Client: The target is bacterial NADH dehydrogenase subunit E, with this sequence: MSDRSQLIETGKPFAFDAQRDAEFERLAKRYPTRESLILPSLWLVQEQEGWISAEAMAYIADRIGTFASMVYEAATFYTMYNLQPKGKYHICVCRTLSCYLLGKQEIVDYLQQELGIKPGDVSADGEFSLEEVECLGHCGTAPVVQVNGEFYENMNVDKLKELLATLK

The starting minibinder is: QSQKELLEEILAFARKARDELKNNPAYARFAKLFYETAKFILENFDDYDEDEIDYILSKVLIPQAAQFRRILRRLARQ

Backbone model:
């Protein structure tokens, strides 16, 4: 089930900002056990950073008084947590057969060249990240690209250039 | 459907997940925690305002329910 290979160490300590620290203290009064705080605490990290580092997991464990391994197990058990760094704009490109046949690779190639990243990476300026994903549920309008949860259908490189221009 | 009714449905499912997974070492602890959290929130429902319940449902309980639904479906196919 859990796979420790998903832990990413940044080499930098994590701490909640003032807003999240206040919310953590409020939540701590509302939940029945220390371990019940793990999931809401992981969400606070994700709201602050966009993803969850190994240092953030250790910080959460210390704040709630539990083992880092318990926080790691929860973070990898539940699929809603991002354990890989994300850019300000997270771009998902569909890799289903219909998207592949309709030219998704040209979209991925352009993004890699223009943003200087590979799938799984975050650009050096932190603005973009790229991921190839399984079916997004829009196969009739392939190729499909998603940016921070917004769907863009019938994509090609020209439309992608226009889309990227609107994000800046 | 009201927030309380949704919590009652989630609790019923969480109880099922706890009972079905209690002897599975990979899932038992998480299923028990899911159940205990849902139970506590529902028993103290009137102590939370609408925004607090919306947060708990959207960020905690609904994602847990979805994950355990997938787990139970996968185990049923084995």
């Amino acid at each position: 089930m859990s796979d420790r290979s998903q832990l990413i160490e940044t080499g930098k300590p994590f701490a909640f900002d003032a807003q999240r620290d206040a919310e953590f203290e409020r939540l701590a009064k509302r939940y029945p056990t220390r371990e019940s705080l793990i999931l809401p605490s992981l969400w606070l990290v994700q709201e602050q950073e966009g993803w969850i580092s190994a240092e953030a997991m250790a910080y959460i464990a210390d704040r709630i008084g539990t083992f880092a391994s318990m926080v790691y197990e929860a973070a990898t058990f539940y699929t809603m947590y991002n354990l890989q760094p994300k850019g300000k704009y997270h771009i998902c490109v569909c890799r289903t057969l219909s998207c592949y046949l309709l030219g998704k690779q040209e979209i991925v190639d352009y993004l890699q060249q223009e943003l200087g990243i590979k799938p799984g990476d975050v650009s050096a300026d932190g603005e973009f990240s790229l991921e190839e994903v399984e079916c997004l549920g829009h196969c009739g309008t392939a190729p499909v690209v998603q940016v921070n949860g917004e769907f863009y259908e019938n994509m090609n490189v020209d439309k992608l250039k226009e889309l990227l221009a609107t994000l800046k | 459907q009201s927030q309380k009714e949704l919590l009652e449905e989630i609790l019923a499912f969480a109880r099922k997940a706890r009972d079905e997974l209690k002897n599975n070492p990979a899932y038992a602890r998480f299923a028990k925690l899911f159940y205990e959290t849902a139970k506590f929130i529902l028993e103290n429902f009137d102590d939370y305002d609408e925004d607090e319940i919306d947060y708990i449902l959207s960020k905690v309980l609904i994602p847990q329910a979805a994950q355990f639904r997938r787990i139970l479906r996968r185990l049923a196919r084995q």

Consultant: All structures and effects discussed here come from computation, not from experiment.

Client: What does E52D/F68L do to the binder?

Consultant: Predicted binding is much weaker. In the starting design, our reference, E52 forms salt bridges with the target's R26 and R30, while F68 rests against the target's F77. Both lie in the binder's third helix. The variant has no reliable pose, so its contacts cannot say whether the shorter acid or the lost ring is responsible.

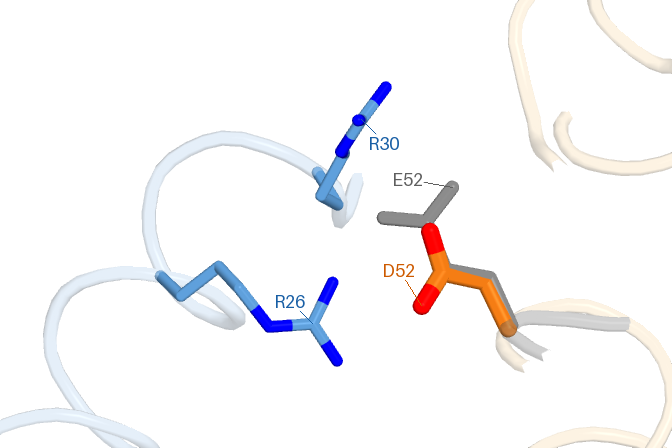
E52D, overlaid on the earlier design's pose near target R26 and R30, with the old side chain gray, the new one orange and target residues blue. The close-ups each come from a single predicted structure, whose polar contacts are dashed; the discussion ignores those that don't recur across predictions.

Client: How about I41Q/Q64W?

Consultant: It ranks lower. Q41, in the second helix, adds a hydrogen bond to the backbone of target R30, which isoleucine only grazes. W64, like the glutamine, lies against target L39 and Y78 and hydrogen-bonds to Y78. These contacts do not explain the decline, and neither mutation can be singled out.

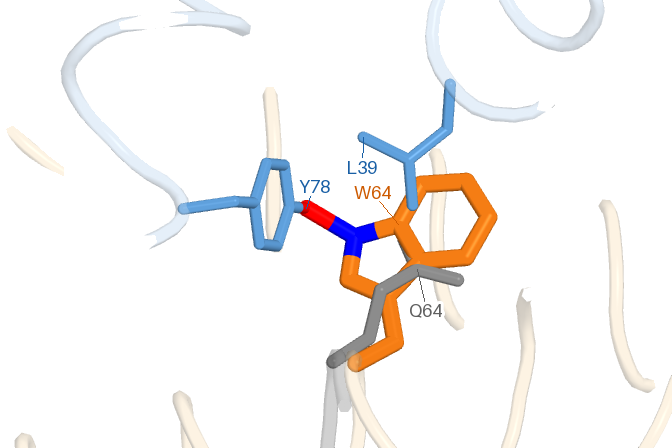
Q64W beside target L39 and Y78.

Client: And F68K alone?

Consultant: Predicted affinity decreases sharply, and the binder cannot be placed with confidence. The mutation swaps a ring lying against target F77 for a flexible, charged chain. I infer that this spot needs a large nonpolar partner, which also casts suspicion on F68L in the first variant.

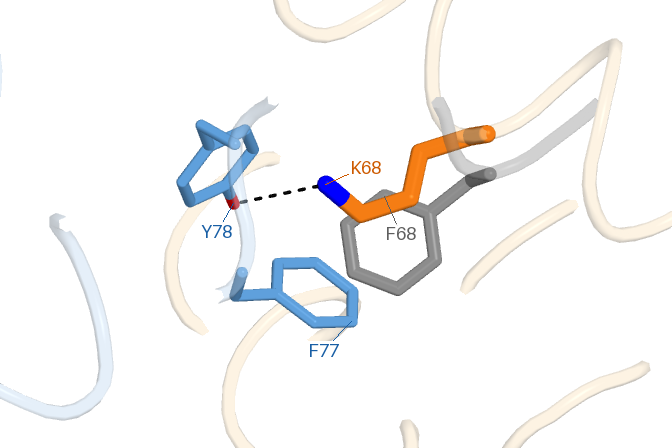
F68K with target F77 and Y78.

Client: What happens next door with Q67N?

Consultant: It is predicted to be neutral, so the reference stays. The shorter amide still touches target Y78 but gives up glutamine's hydrogen bond to the backbone of target F77. That bond apparently contributes little.

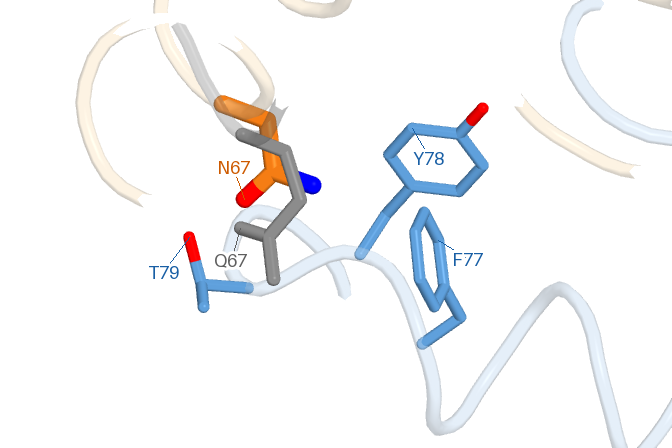
Q67N near target F77, Y78 and T79.

Client: What about changing both, with Q67K/F68M?

Consultant: The modelled interaction gets weaker. K67 keeps the backbone hydrogen bond to target F77 and lies against both F77 and Y78. M68 still meets F77, while farther off the binder's Y55 loses touch with target L27. Methionine may be an imperfect substitute for the ring, but the lysine could also be at fault.

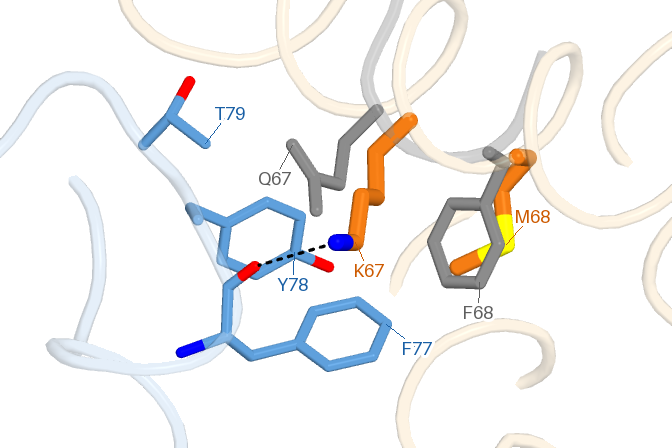
Q67K and F68M facing target F77, Y78 and T79.

Client: How does F30H/E52D fare?

Consultant: It ranks higher and becomes the reference. In the binder's second helix, F30 sits against target E73, A74 and F77. Histidine keeps E73 and F77, and a polar ring plausibly suits that acidic neighbor better. D52 retains the salt bridges to target R26 and R30, and the binder's F68 now also reaches target Y78.

The gain belongs to the pair. Still, E52D is evidently tolerated here, which points further toward F68L as the earlier problem.

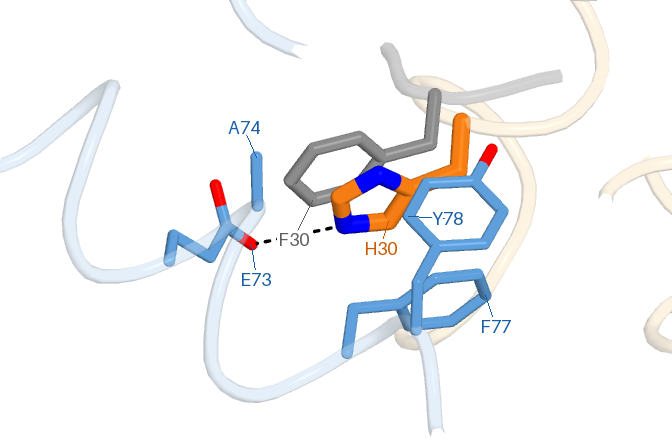
F30H among target E73, A74, F77 and Y78.

Client: What does Y55F do on that background?

Consultant: Predicted affinity increases, and the mutation is carried forward. This third-helix tyrosine contacts target L27 and W43 in the reference. Phenylalanine keeps those and adds target P40 and L44. Removing the hydroxyl probably lets the ring settle more fully into this hydrophobic patch, without a polar group to bury.

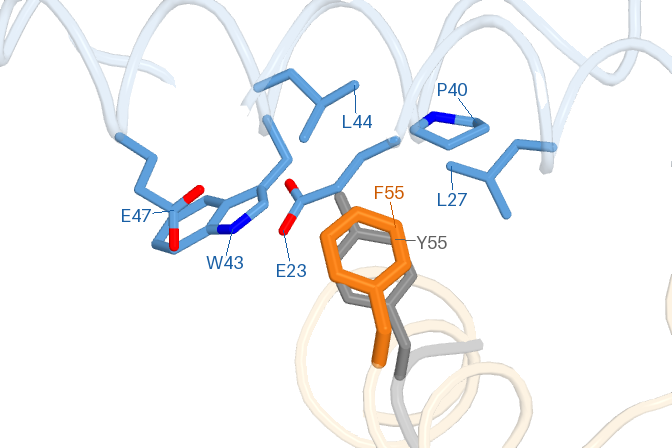
Y55F with target E23, L27, P40, W43, L44 and E47.

Client: And K59R, one helical turn along?

Consultant: Predicted binding is essentially unchanged, so we keep lysine. Either side chain lies against target W43. Both are long and positively charged, which can suit the face of a tryptophan ring, and they seem interchangeable here.

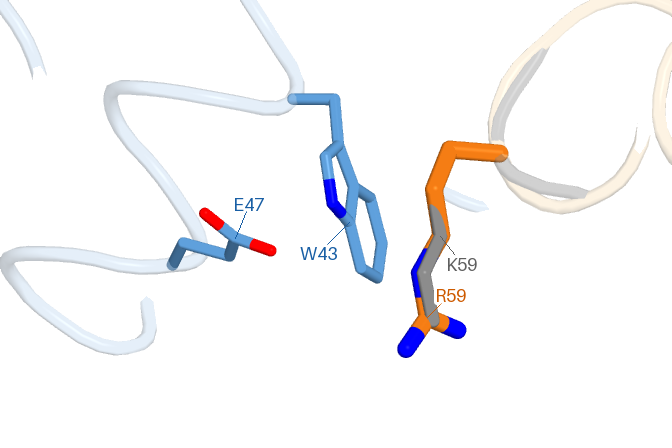
K59R near target W43 and E47.

Client: What is the result of F40M/K59Q?

Consultant: The pair is predicted to be deleterious. M40, in the second helix, touches target P32 just as phenylalanine does. Q59 stays against target W43 and adds a hydrogen bond to it. Elsewhere, the binder's H30 loses a hydrogen bond to target E73, and its L33 parts from target S36. Those losses or the missing charge at 59 may matter, but the mutations cannot be separated.

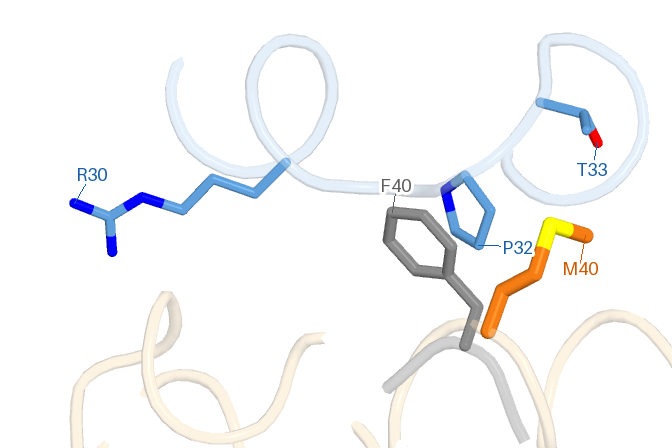
F40M beside target R30, P32 and T33.

Client: Suppose two isoleucines are trimmed, with I41A/I56A?

Consultant: The variant ranks about level with the reference, which stays. I41 contacts target Y31, and I56 contacts target L27 and Y31. The alanines give up nearly all of this. Other contacts shift: the binder's F40 gains target R30 and Y31, while its F55 loses target L44. Such rearrangement may compensate, and neither isoleucine looks essential in this setting.

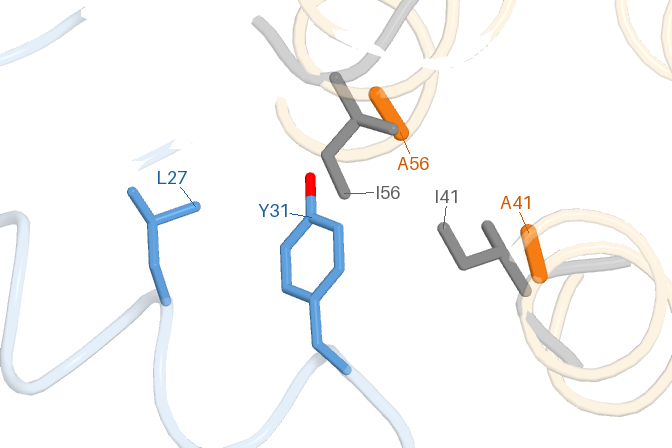
I56A and I41A near target L27 and Y31.

Client: What about Q64N?

Consultant: The modelled interaction gets much weaker. Q64 reaches from the third helix to target L39 and Y78, hydrogen-bonding to Y78. Asparagine touches target Y78 and M80 but loses both L39 and that bond. The binder's V60 also leaves L39, and second-helix contacts with target E35 and S36 disappear. The amide is the same, so the likely problem is reach: one methylene fewer seems to unsettle the surrounding interface.

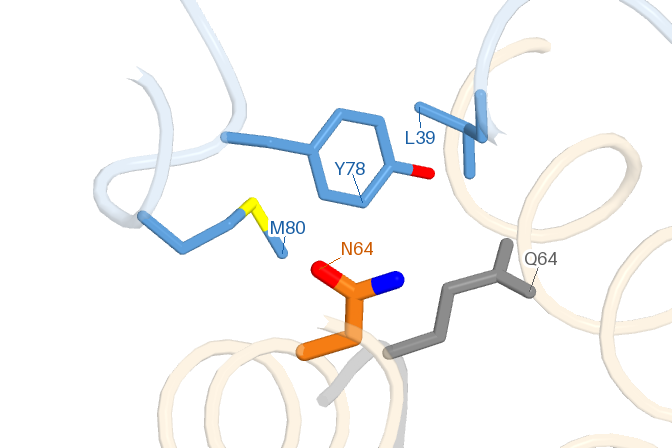
Q64N with target L39, Y78 and M80.

Client: How does F40D/Q67D compare?

Consultant: It is predicted to be beneficial and becomes the reference. D40 touches target P32, as the phenylalanine does. D67 gives up the bond to the backbone of target F77, but keeps the Y78 contact and the hydrogen bonds that glutamine makes to target T79 in the preceding reference. It also packs against T79.

A carboxylate is a good hydrogen-bond acceptor for that loop, and an acid at 40 may suit the nearby target R30, although no salt bridge appears. Neither mutation can take the credit alone.

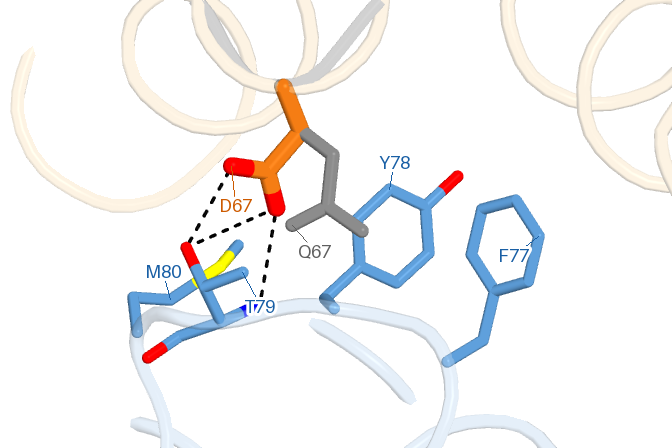
Q67D at target F77, Y78, T79 and M80.

Client: And I56L/K59M?

Consultant: It ranks far lower. L56 keeps target Y31 but loses L27, and M59 still lies against target W43. Since alanine at 56 is tolerated alongside I41A, the lost L27 contact is an unconvincing explanation. Removing the charge at 59 is a plausible cause, though leucine's different shape could contribute.

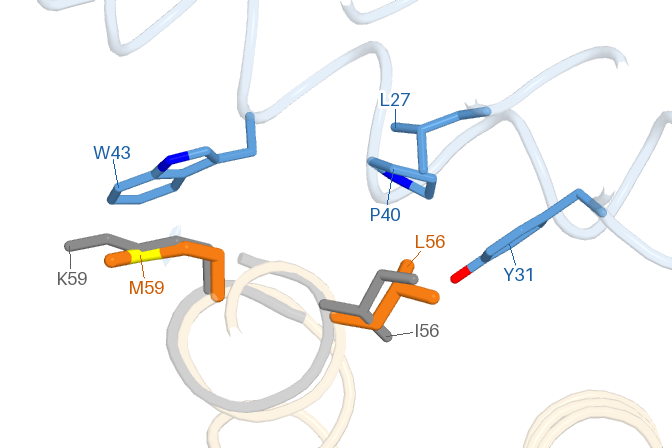
I56L and K59M with target L27, Y31, P40 and W43.

Client: What does D40L do?

Consultant: Predicted binding is weaker. Leucine touches target P32 just as aspartate does, while the binder's L33 loses target S36. A hydrophobic side chain might seem a natural partner for proline, but this site may favor polarity or negative charge.

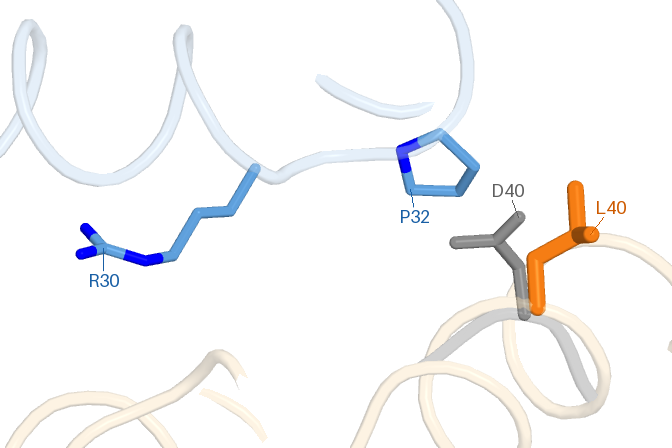
D40L near target R30 and P32.

Client: And the smaller D40V?

Consultant: Predicted affinity decreases here too. Valine keeps the contact with target P32, so the contacts offer no explanation. With nonpolar residues of different sizes both trailing aspartate, I suspect the acid itself is useful, perhaps through longer-range attraction to target R30.

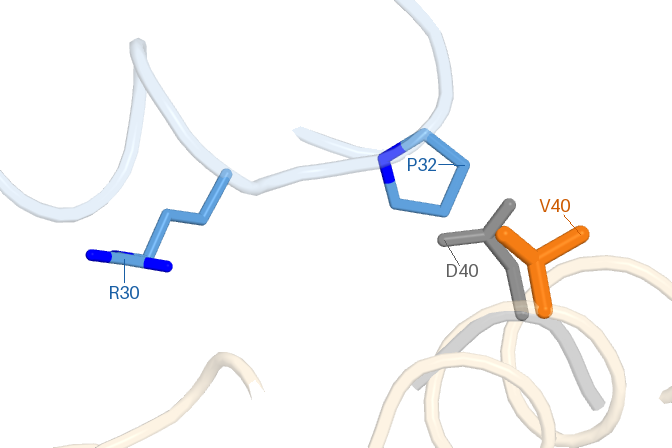
D40V beside target R30 and P32.

Client: What about removing another acid, with D47A?

Consultant: That is predicted to be neutral, and the reference stands. D47, at the end of the second helix, rests against target R30 without forming a salt bridge. A47 makes a backbone hydrogen bond to that arginine, which needs no particular side chain. This acid appears dispensable.

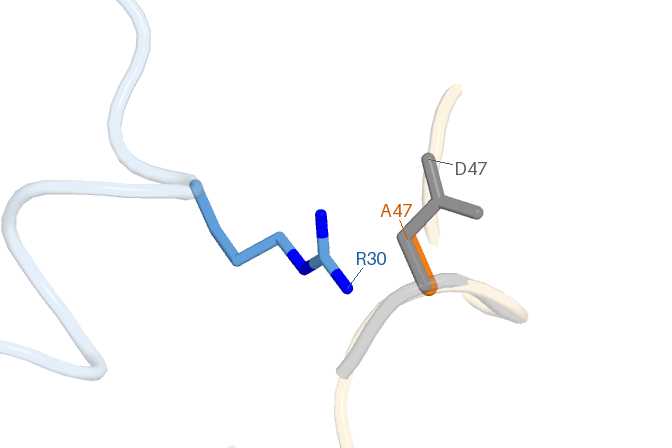
D47A next to target R30.

Client: How does I41V/K59E turn out?

Consultant: Predicted binding is far weaker. V41 loses isoleucine's contact with target Y31, while E59 remains against target W43 with the charge reversed. The binder's D52 gains a salt bridge to target R30, but its R29 loses one to target E35, its H30 loses the hydrogen bond to target E73, and its T37 leaves Y31.

Since I41A is tolerated in an earlier pair, K59E is the likelier cause. Every variant lacking a positive charge at 59 ranks lower, though each carries a second mutation.

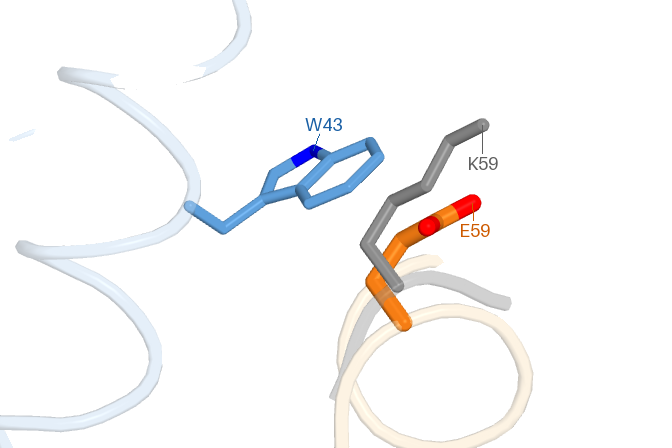
K59E against target W43.

Client: Which design comes out best overall?

Consultant: The one carrying F30H/F40D/E52D/Y55F/Q67D. It ranks far higher than the start, and its interface is predicted with confidence. Its sequence is: QSQKELLEEILAFARKARDELKNNPAYARHAKLFYETAKDILENFDDYDEDDIDFILSKVLIPQAADFRRILRRLARQ

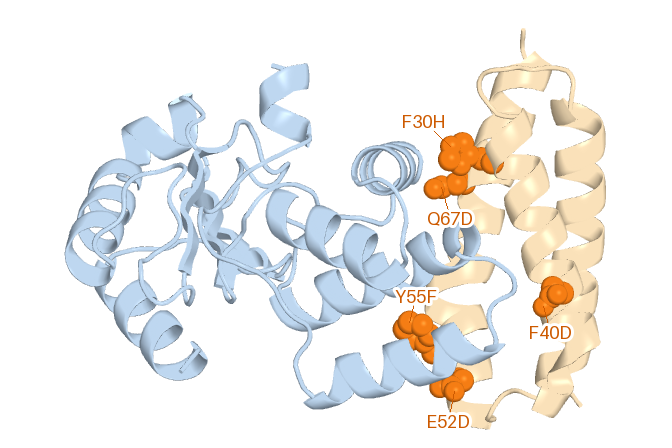
The final complex, with the target pale blue, the binder pale orange and side chains that differ from the start as orange spheres.

Client: So what does this target want from a binder?

Consultant: The predictions favor a third helix with phenylalanine at 55, against the target's L27, P40, W43 and L44, and another at 68, against the target's F77 and Y78. Between them, binder position 64 is best served by glutamine, long enough to reach target L39 and hydrogen-bond to Y78. Position 59 appears to want lysine or arginine against target W43.

Around these, the predictions favor polar binder residues: histidine at 30 by target E73, an acid at 52 for target R26, and aspartates at 40 and 67, by target P32 and T79. These enter in pairs, so their individual contributions are less certain. Binder positions 41, 47 and 56 accept alanine in the variants considered.

The clearest things to avoid are lysine at 68, a shortened amide at 64, and leucine or valine at 40. Other replacements for the ring at 68, tryptophan at 64, and neutral or acidic residues at 59 also look unfavorable, though that evidence comes only from paired mutations.